Student: The target is a reverse transcriptase zinc-binding domain-containing protein from Glycine subgen. Soja.

Target sequence: MEEDTEHLFFHCSKVIPLWWESLSWVNYVGPFPQNPKQHFLQHIHGVTQGVRRDRWRWWWLALTWSIWQQRNKIIFSDDTFDANKIMDDASFLLWTWLRNLEKDFNISYSHWSSNLRSGFVY

Starting minibinder: RRRSRRSRRRFRRFSRRNARPFLIFILRVVGDDDEEDFDDDEDDDLSGDSANPVPFVGKNALLRLARALEFSGFIDIEIVVEVVEDYLRR

Structure prediction before any mutation:
Amino acid sequence: MEEDTEHLFFHCSKVIPLWWESLSWVNYVGPFPQNPKQHFLQHIHGVTQGVRRDRWRWWWLALTWSIWQQRNKIIFSDDTFDANKIMDDASFLLWTWLRNLEKDFNISYSHWSSNLRSGFVY
Amino acid sequence: RRRSRRSRRRFRRFSRRNARPFLIFILRVVGDDDEEDFDDDEDDDLSGDSANPVPFVGKNALLRLARALEFSGFIDIEIVVEVVEDYLRR
Repeated sequence: MEEDTEHLFFHCSKVIPLWWESLSWVNYVGPFPQNPKQHFLQHIHGVTQGVRRDRWRWWWLALTWSIWQQRNKIIFSDDTFDANKIMDDASFLLWTWLRNLEKDFNISYSHWSSNLRSGFVY
Repeated sequence: RRRSRRSRRRFRRFSRRNARPFLIFILRVVGDDDEEDFDDDEDDDLSGDSANPVPFVGKNALLRLARALEFSGFIDIEIVVEVVEDYLRR
């Protein structure tokens, strides 16, 4: 199989733990999703529909973007893989987007980052 | 005053170069019409009422991402137009 962006985002041993932590927030049960499209579109039982499902899709986009940025820094700026930075960057980015997108979103970043799981499900 | 113009030009070229492959990947994952029945939303096109919100799938998911990245200062909207046009031409 050709190395490509799918491997970077979903099959790299350094990235998979980030996805497992993310999936734990939405109470995912099952094998690691192999199909990126199904991963993005996933209807996850136990997830509140509507706004909370949209938040998972925004999270998926924020995390993939943050992984991409870290990969670029490794290649072009001699940086190293930093899982905590990726997760922190994605969390802040998602918070920034939700503040702009959701009319009723008024949570401080401090509160958001300390309760990130609760932003997706209960 | 004039020195920032050259720096912005190089930054835009670097940003465009790094963002384009990412956007192409996202378009493949979320924008493929074969996997999404996007054209089933014809009823919401007929009225001014917002009975059905814009779906977070297909090309609309790419558009939403592009607006979010532009809002965050990572890309210019012209990159999105180029990616979508290239995708549709294939």

All structures and changes in binding here are predicted, not measured.

The first round makes E35D/F56R in the binder. E35 only grazes target K37, while loop residue F56 rests against target D54, R57, W58 and L61, with a backbone hydrogen bond to R57. What happens?

Tutor: The pair is predicted to be harmful, so the starting design remains the current lead. No reliable pose emerges. Arginine may be repelled by target R57, but the mutations cannot be judged separately.

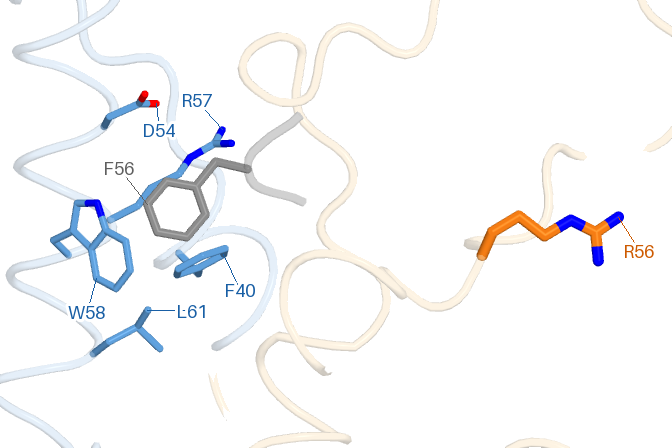
Binder mutation F56R laid onto the earlier pose, with the old side chain gray, the new one orange, and target F40, D54, R57, W58 and L61 blue. Dashes in these pictures mark polar contacts in a single prediction; the description keeps to bonds found in a majority of the models.

Student: What about F56I alone, at that same patch?

Tutor: This too is predicted to be harmful and is dropped. Again the binder cannot be placed confidently. Isoleucine is hydrophobic, so the patch seems to need something more, perhaps a broad, flat ring.

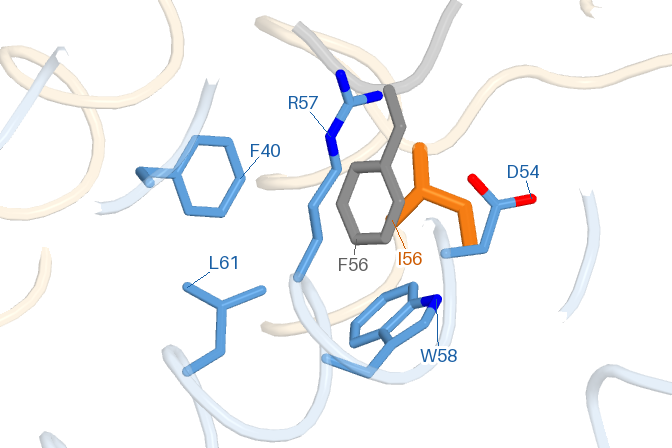
Binder mutation F56I near target F40, D54, R57, W58 and L61.

Student: Next is F25Y/A68P/S72Q. In helix 1, F25 touches target T5, E6, F9 and F10. In helix 2, A68 meets target W58 and W97, and both its backbone and S72 hydrogen-bond to W97.

Tutor: They are predicted to be harmless, but with no gain they are not kept. Y25 and P68 pack as their predecessors do, Q72 makes only glancing contact, and the hydrogen bonds to target W97 disappear. Those bonds may be dispensable, unless the effects cancel.

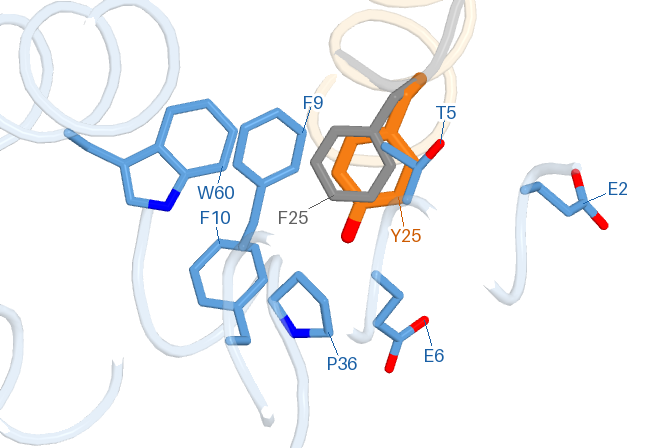
Binder mutation F25Y beside target T5, E6, F9 and F10.

Student: And F56Q/F74M? Besides the ring at target R57 and W58, this changes a loop residue lying on target W65 and L93.

Tutor: The prediction is harmful, and the current lead stands. M74 keeps the same partners, whereas Q56 loses its hold on the target, making the missing F56 ring the likelier cause.

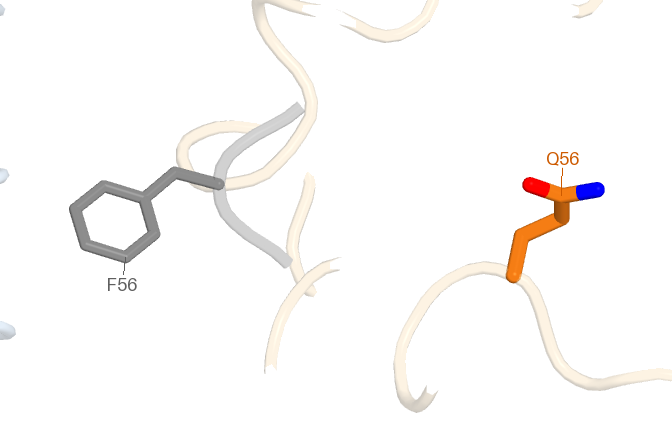
Binder mutation F56Q, with the old binder laid onto the new pose.

Student: What does V30L do? This helix 1 valine touches target F40.

Tutor: It is predicted to be helpful and enters the current lead. L30 keeps target F40 and also reaches W60, although binder I26 loses target L61. The longer side chain probably fills the space beside these aromatic rings better.

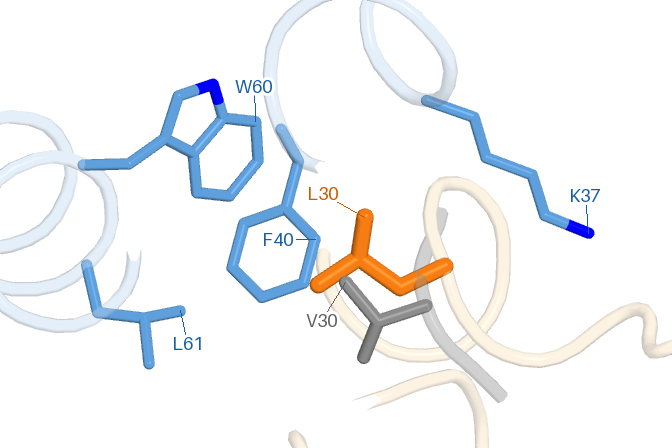
Binder mutation V30L among target K37, F40, W60 and L61.

Student: Then comes L69R, where the helix 2 leucine leans on target W65.

Tutor: That is predicted to be harmful, so leucine stays. R69 finds no lasting partner, the pose shifts, and binder F56 and L65 lose target L61. A charged side chain seems a poor substitute for hydrophobic packing here.

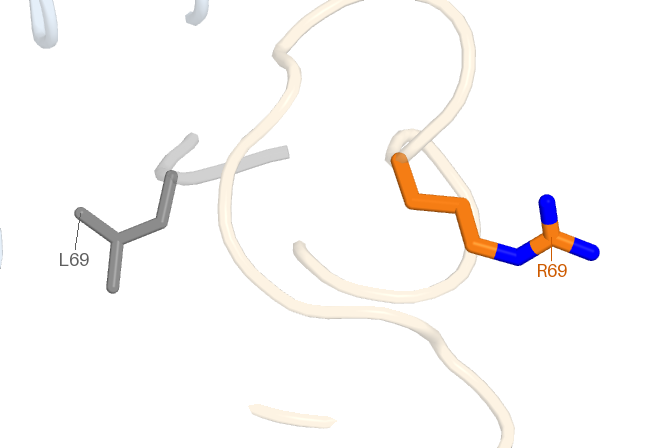
Binder mutation L69R, with the old binder laid onto the new pose.

Student: How about F38M, at a loop position with no stable target contact?

Tutor: It comes out as harmless in the prediction and is not adopted. Methionine makes no stable contact either, which probably explains the indifference.

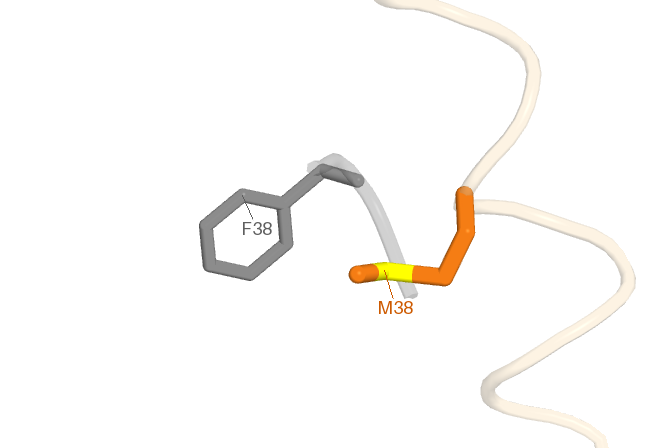
Binder mutation F38M, with the old binder superimposed on the new pose.

Student: Now N18E/F25W/F56R. N18 hydrogen-bonds to target W68, Q69 and N72, F25 sits by target F9 and F10, and F56 covers its usual patch plus target F40.

Tutor: This set is predicted to be very harmful and is discarded. The pose shifts, E18 keeps only the backbone bond to target W68, W25 trades target E6 for P36 and W60, and R56 disengages. Losing F56 plausibly contributes, though the others may add to the damage.

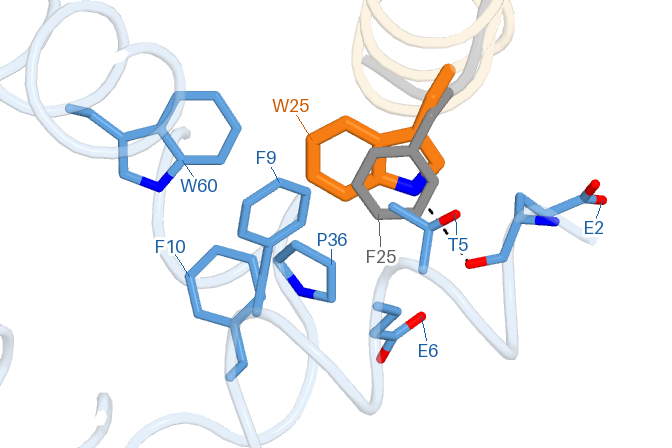
Binder mutation F25W near target T5, E6, F9, F10, P36 and W60.

Student: What of D32E/V57D/F71H? D32 has no regular partner, loop residue V57 touches target L41, and F71 in helix 2 touches target N100.

Tutor: Together they are predicted to be harmful, and none is kept. D57 leaves target L41, H71 only brushes N100, and binder R28 loses its salt bridge to target E2. Reduced hydrophobic packing may be responsible, but no single mutation is isolated.

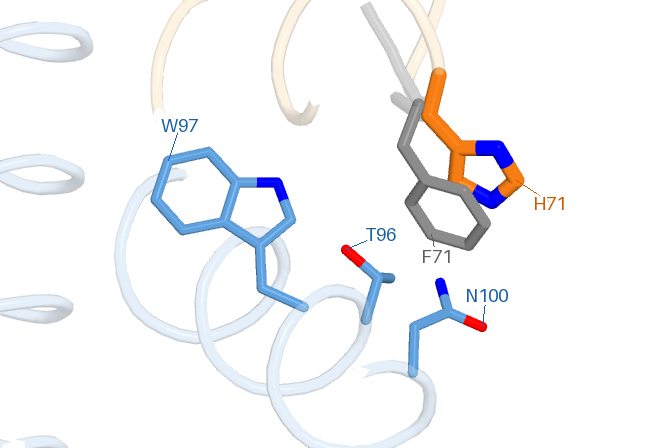
Binder mutation F71H beside target T96, W97 and N100.

Student: The next round is D43F/F56R/F71K. Loop residue D43 forms a salt bridge with target R53, F56 lies against target R57 and its neighbors, and F71 meets target N100.

Tutor: The predicted effect is severely harmful, leaving the current lead unchanged. There is no trustworthy pose to inspect. Removing an acid and adding positive charges may suit a surface bearing R53 and R57 poorly, especially without the F56 ring.

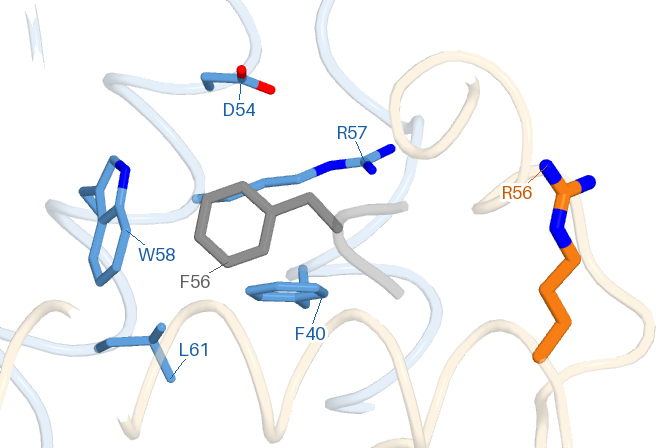
Binder mutation F56R laid onto the earlier pose, by target F40, D54, R57, W58 and L61.

Student: And F22W/A68D? F22, in helix 1, nestles among target F9, T64, W65 and W68, while A68 sits against target W58 and W97.

Tutor: This pair is predicted to be harmful and is set aside. W22 adds target L61 and a hydrogen bond to T64, but D68 loses target W97, and the shifted pose costs binder F56 some contacts. Either a charge beside tryptophans or the bulkier ring could be at fault.

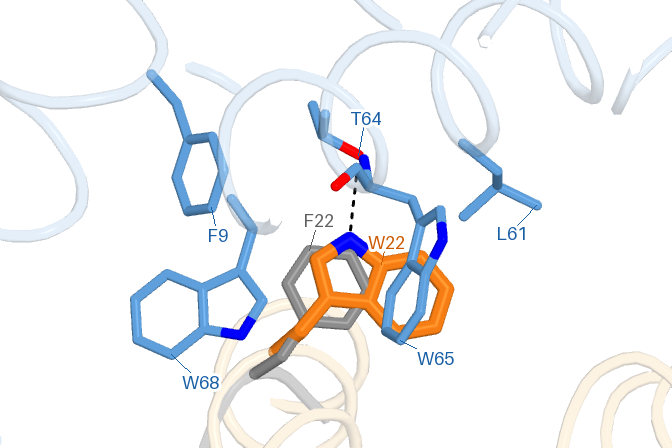
Binder mutation F22W among target F9, L61, T64, W65 and W68.

Student: What about N18M/F22Y/F74Q? N18 hydrogen-bonds to target W68, Q69 and N72, F22 occupies that same aromatic pocket, and F74 lies on target W65 and L93.

Tutor: The combination is predicted to be helpful, and all three join V30L in the current lead. In a shifted pose, Y22 keeps its packing and hydrogen-bonds to target T64 and the backbone of L61 and W65. M18 retains the backbone bond to target W68 and touches N72 and F76. Q74 keeps its neighbors and adds a hydrogen bond to target W65. Adding polar bonds while preserving packing is a plausible reason, but the credit belongs to the set.

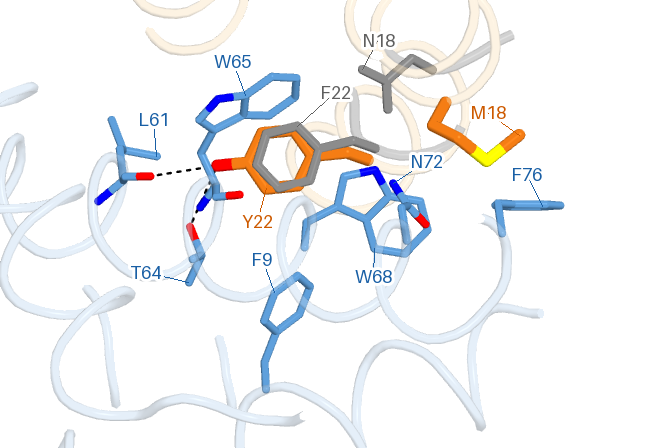
Binder mutations F22Y/N18M with target F9, L61, T64, W65, W68, N72 and F76.

Student: Next, R28M/L69V. R28, in helix 1, makes a salt bridge with target E2, and L69 now touches target W65 and W97.

Tutor: Harmful, according to the prediction, so neither is retained. Both positions lose contact and the binder shifts. Valine is probably too short to reach the tryptophans, and the lost salt bridge may matter too.

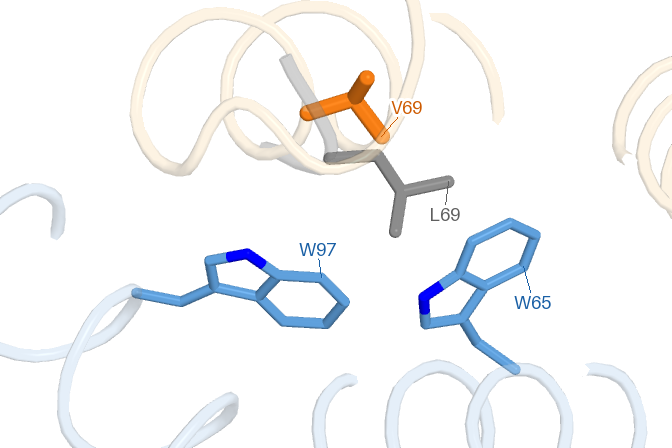
Binder mutation L69V near target W65 and W97.

Student: How does A68L fare, where alanine meets target W58 and W97?

Tutor: It is predicted to be harmless, and alanine stays. The pose adjusts, with leucine keeping those contacts and reaching target N100 and L101. There is apparently room for a larger nonpolar group, but the contacts do not explain why it brings no gain.

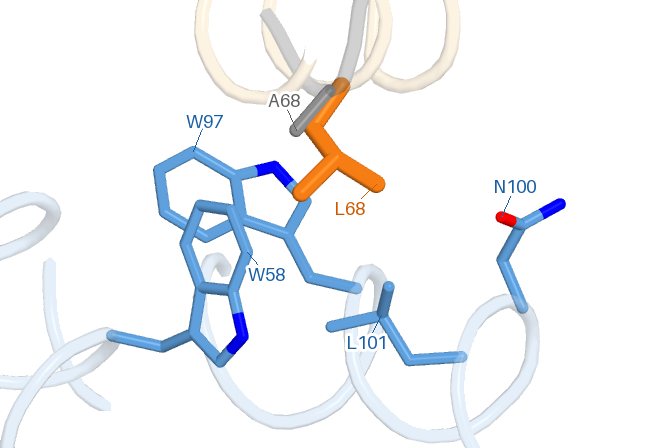
Binder mutation A68L among target W58, W97, N100 and L101.

Student: And E36S, at a loop residue without a consistent target partner?

Tutor: The mutation is predicted to be neutral and is not carried forward. Serine also stays unengaged, so this charge probably matters little.

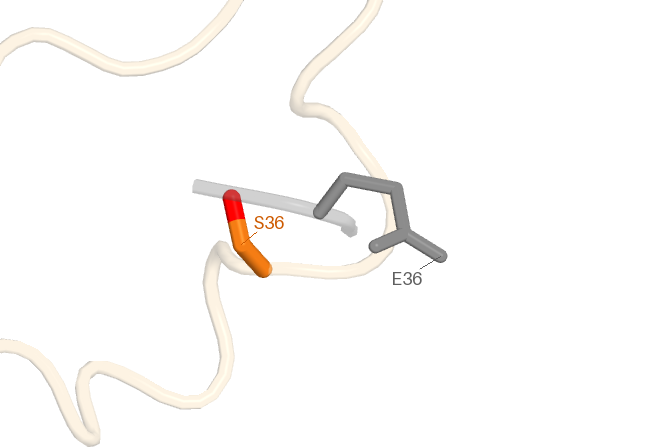
Binder mutation E36S, with the old binder laid onto the new pose.

Student: What about L65V/L69I in helix 2? L65 touches target L61 and W97, and L69 touches target W65 and W97.

Tutor: These are predicted to be harmful, so both leucines remain. The pose moves, V65 loses target W97, and I69 loses target W65. Both replacements are hydrophobic but branch nearer the backbone, suggesting that shape and reach matter here.

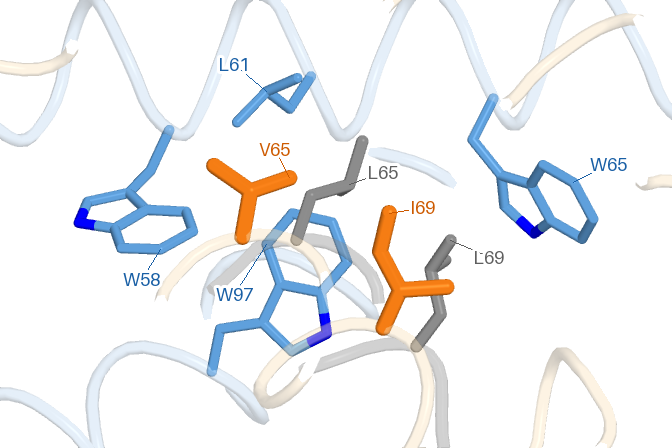
Binder mutations L65V/L69I by target W58, L61, W65 and W97.

Student: Then P21R/E82D. P21, in helix 1, rests on target W68, and E82, in helix 3, has no lasting contact.

Tutor: The pair is predicted to be helpful and passes into the current lead. R21 still lies on target W68, despite the like charge of target R71 nearby. As the pose shifts, binder R10 and F11 replace M18 on target F76, and binder F14 reaches target I75. Removing proline may let the early part of helix 1 settle against the target, though E82D is not tested separately.

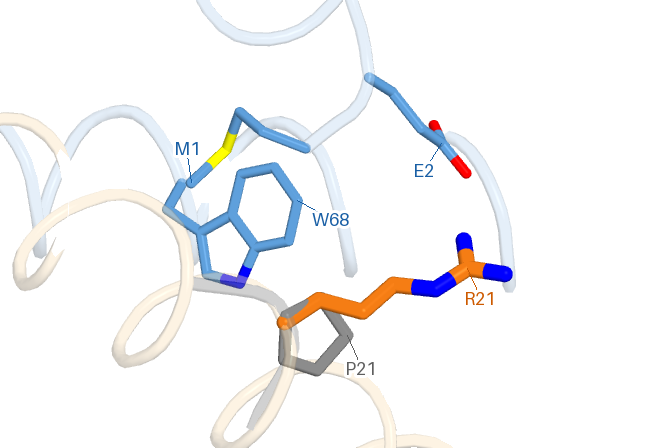
Binder mutation P21R with target M1, E2 and W68.

Student: And D40S/A61Y? Neither the loop aspartate nor the helix 2 alanine makes steady contact.

Tutor: The change is predicted to be harmless and is not taken up. S40 grazes target H43. Y61 hydrogen-bonds to target D54 and covers F40, R57 and W58, the very residues binder F56 loses. One ring seems to replace another with no net benefit.

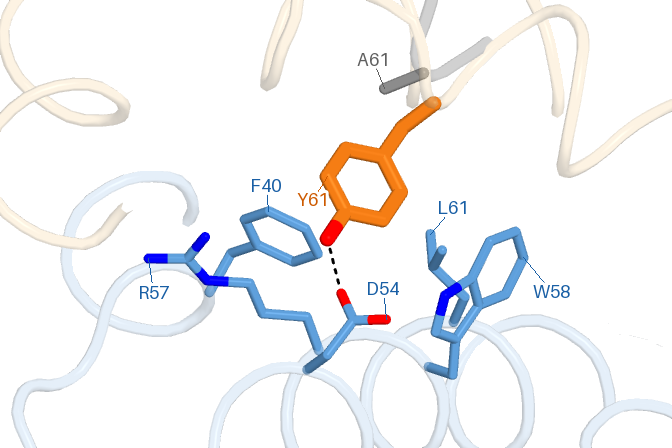
Binder mutation A61Y beside target F40, D54, R57, W58 and L61.

Student: Which design is best overall?

Tutor: The one carrying N18M/P21R/F22Y/V30L/F74Q/E82D. It is predicted to bind far better than the start, with a confidently modelled interface.

Final sequence: RRRSRRSRRRFRRFSRRMARRYLIFILRVLGDDDEEDFDDDEDDDLSGDSANPVPFVGKNALLRLARALEFSGQIDIEIVVDVVEDYLRR

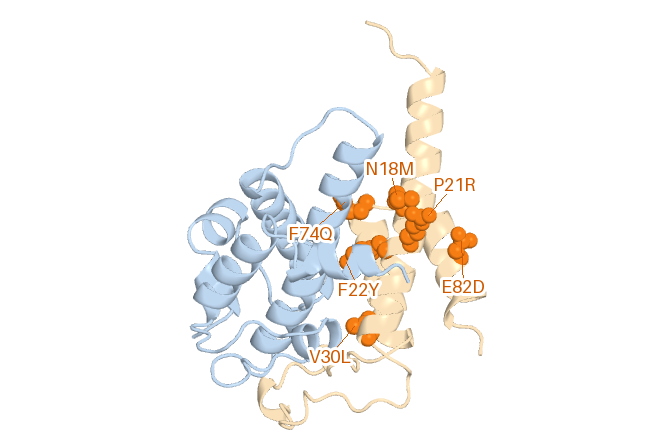
The whole final complex, with the target pale blue, the binder pale orange, and side chains that differ from the start as orange spheres.

Student: So what does this target want from a binder?

Tutor: The predictions favor close packing over its tryptophan-rich face. On binder helix 1, that means aromatic rings at 22 and 25 around target F9, and leucine at 30 by target F40. Binder Y22 and Q74, which combine packing with hydrogen bonds, are favored as a group with M18. Arginine in place of proline at 21 is favored in company with E82D.

Elsewhere on the binder, they favor phenylalanine at 56 against target R57 and W58, and leucines at 65 and 69 against target L61, W65 and W97. Binder position 68 accepts larger nonpolar residues, and loop positions 36 and 38 tolerate the swaps tried.

They argue against replacing binder F56, and against shortening, reshaping or charging the helix 2 leucines. More tentatively, since those mutations come in groups, they discourage charges at binder positions 57, 68 and 71.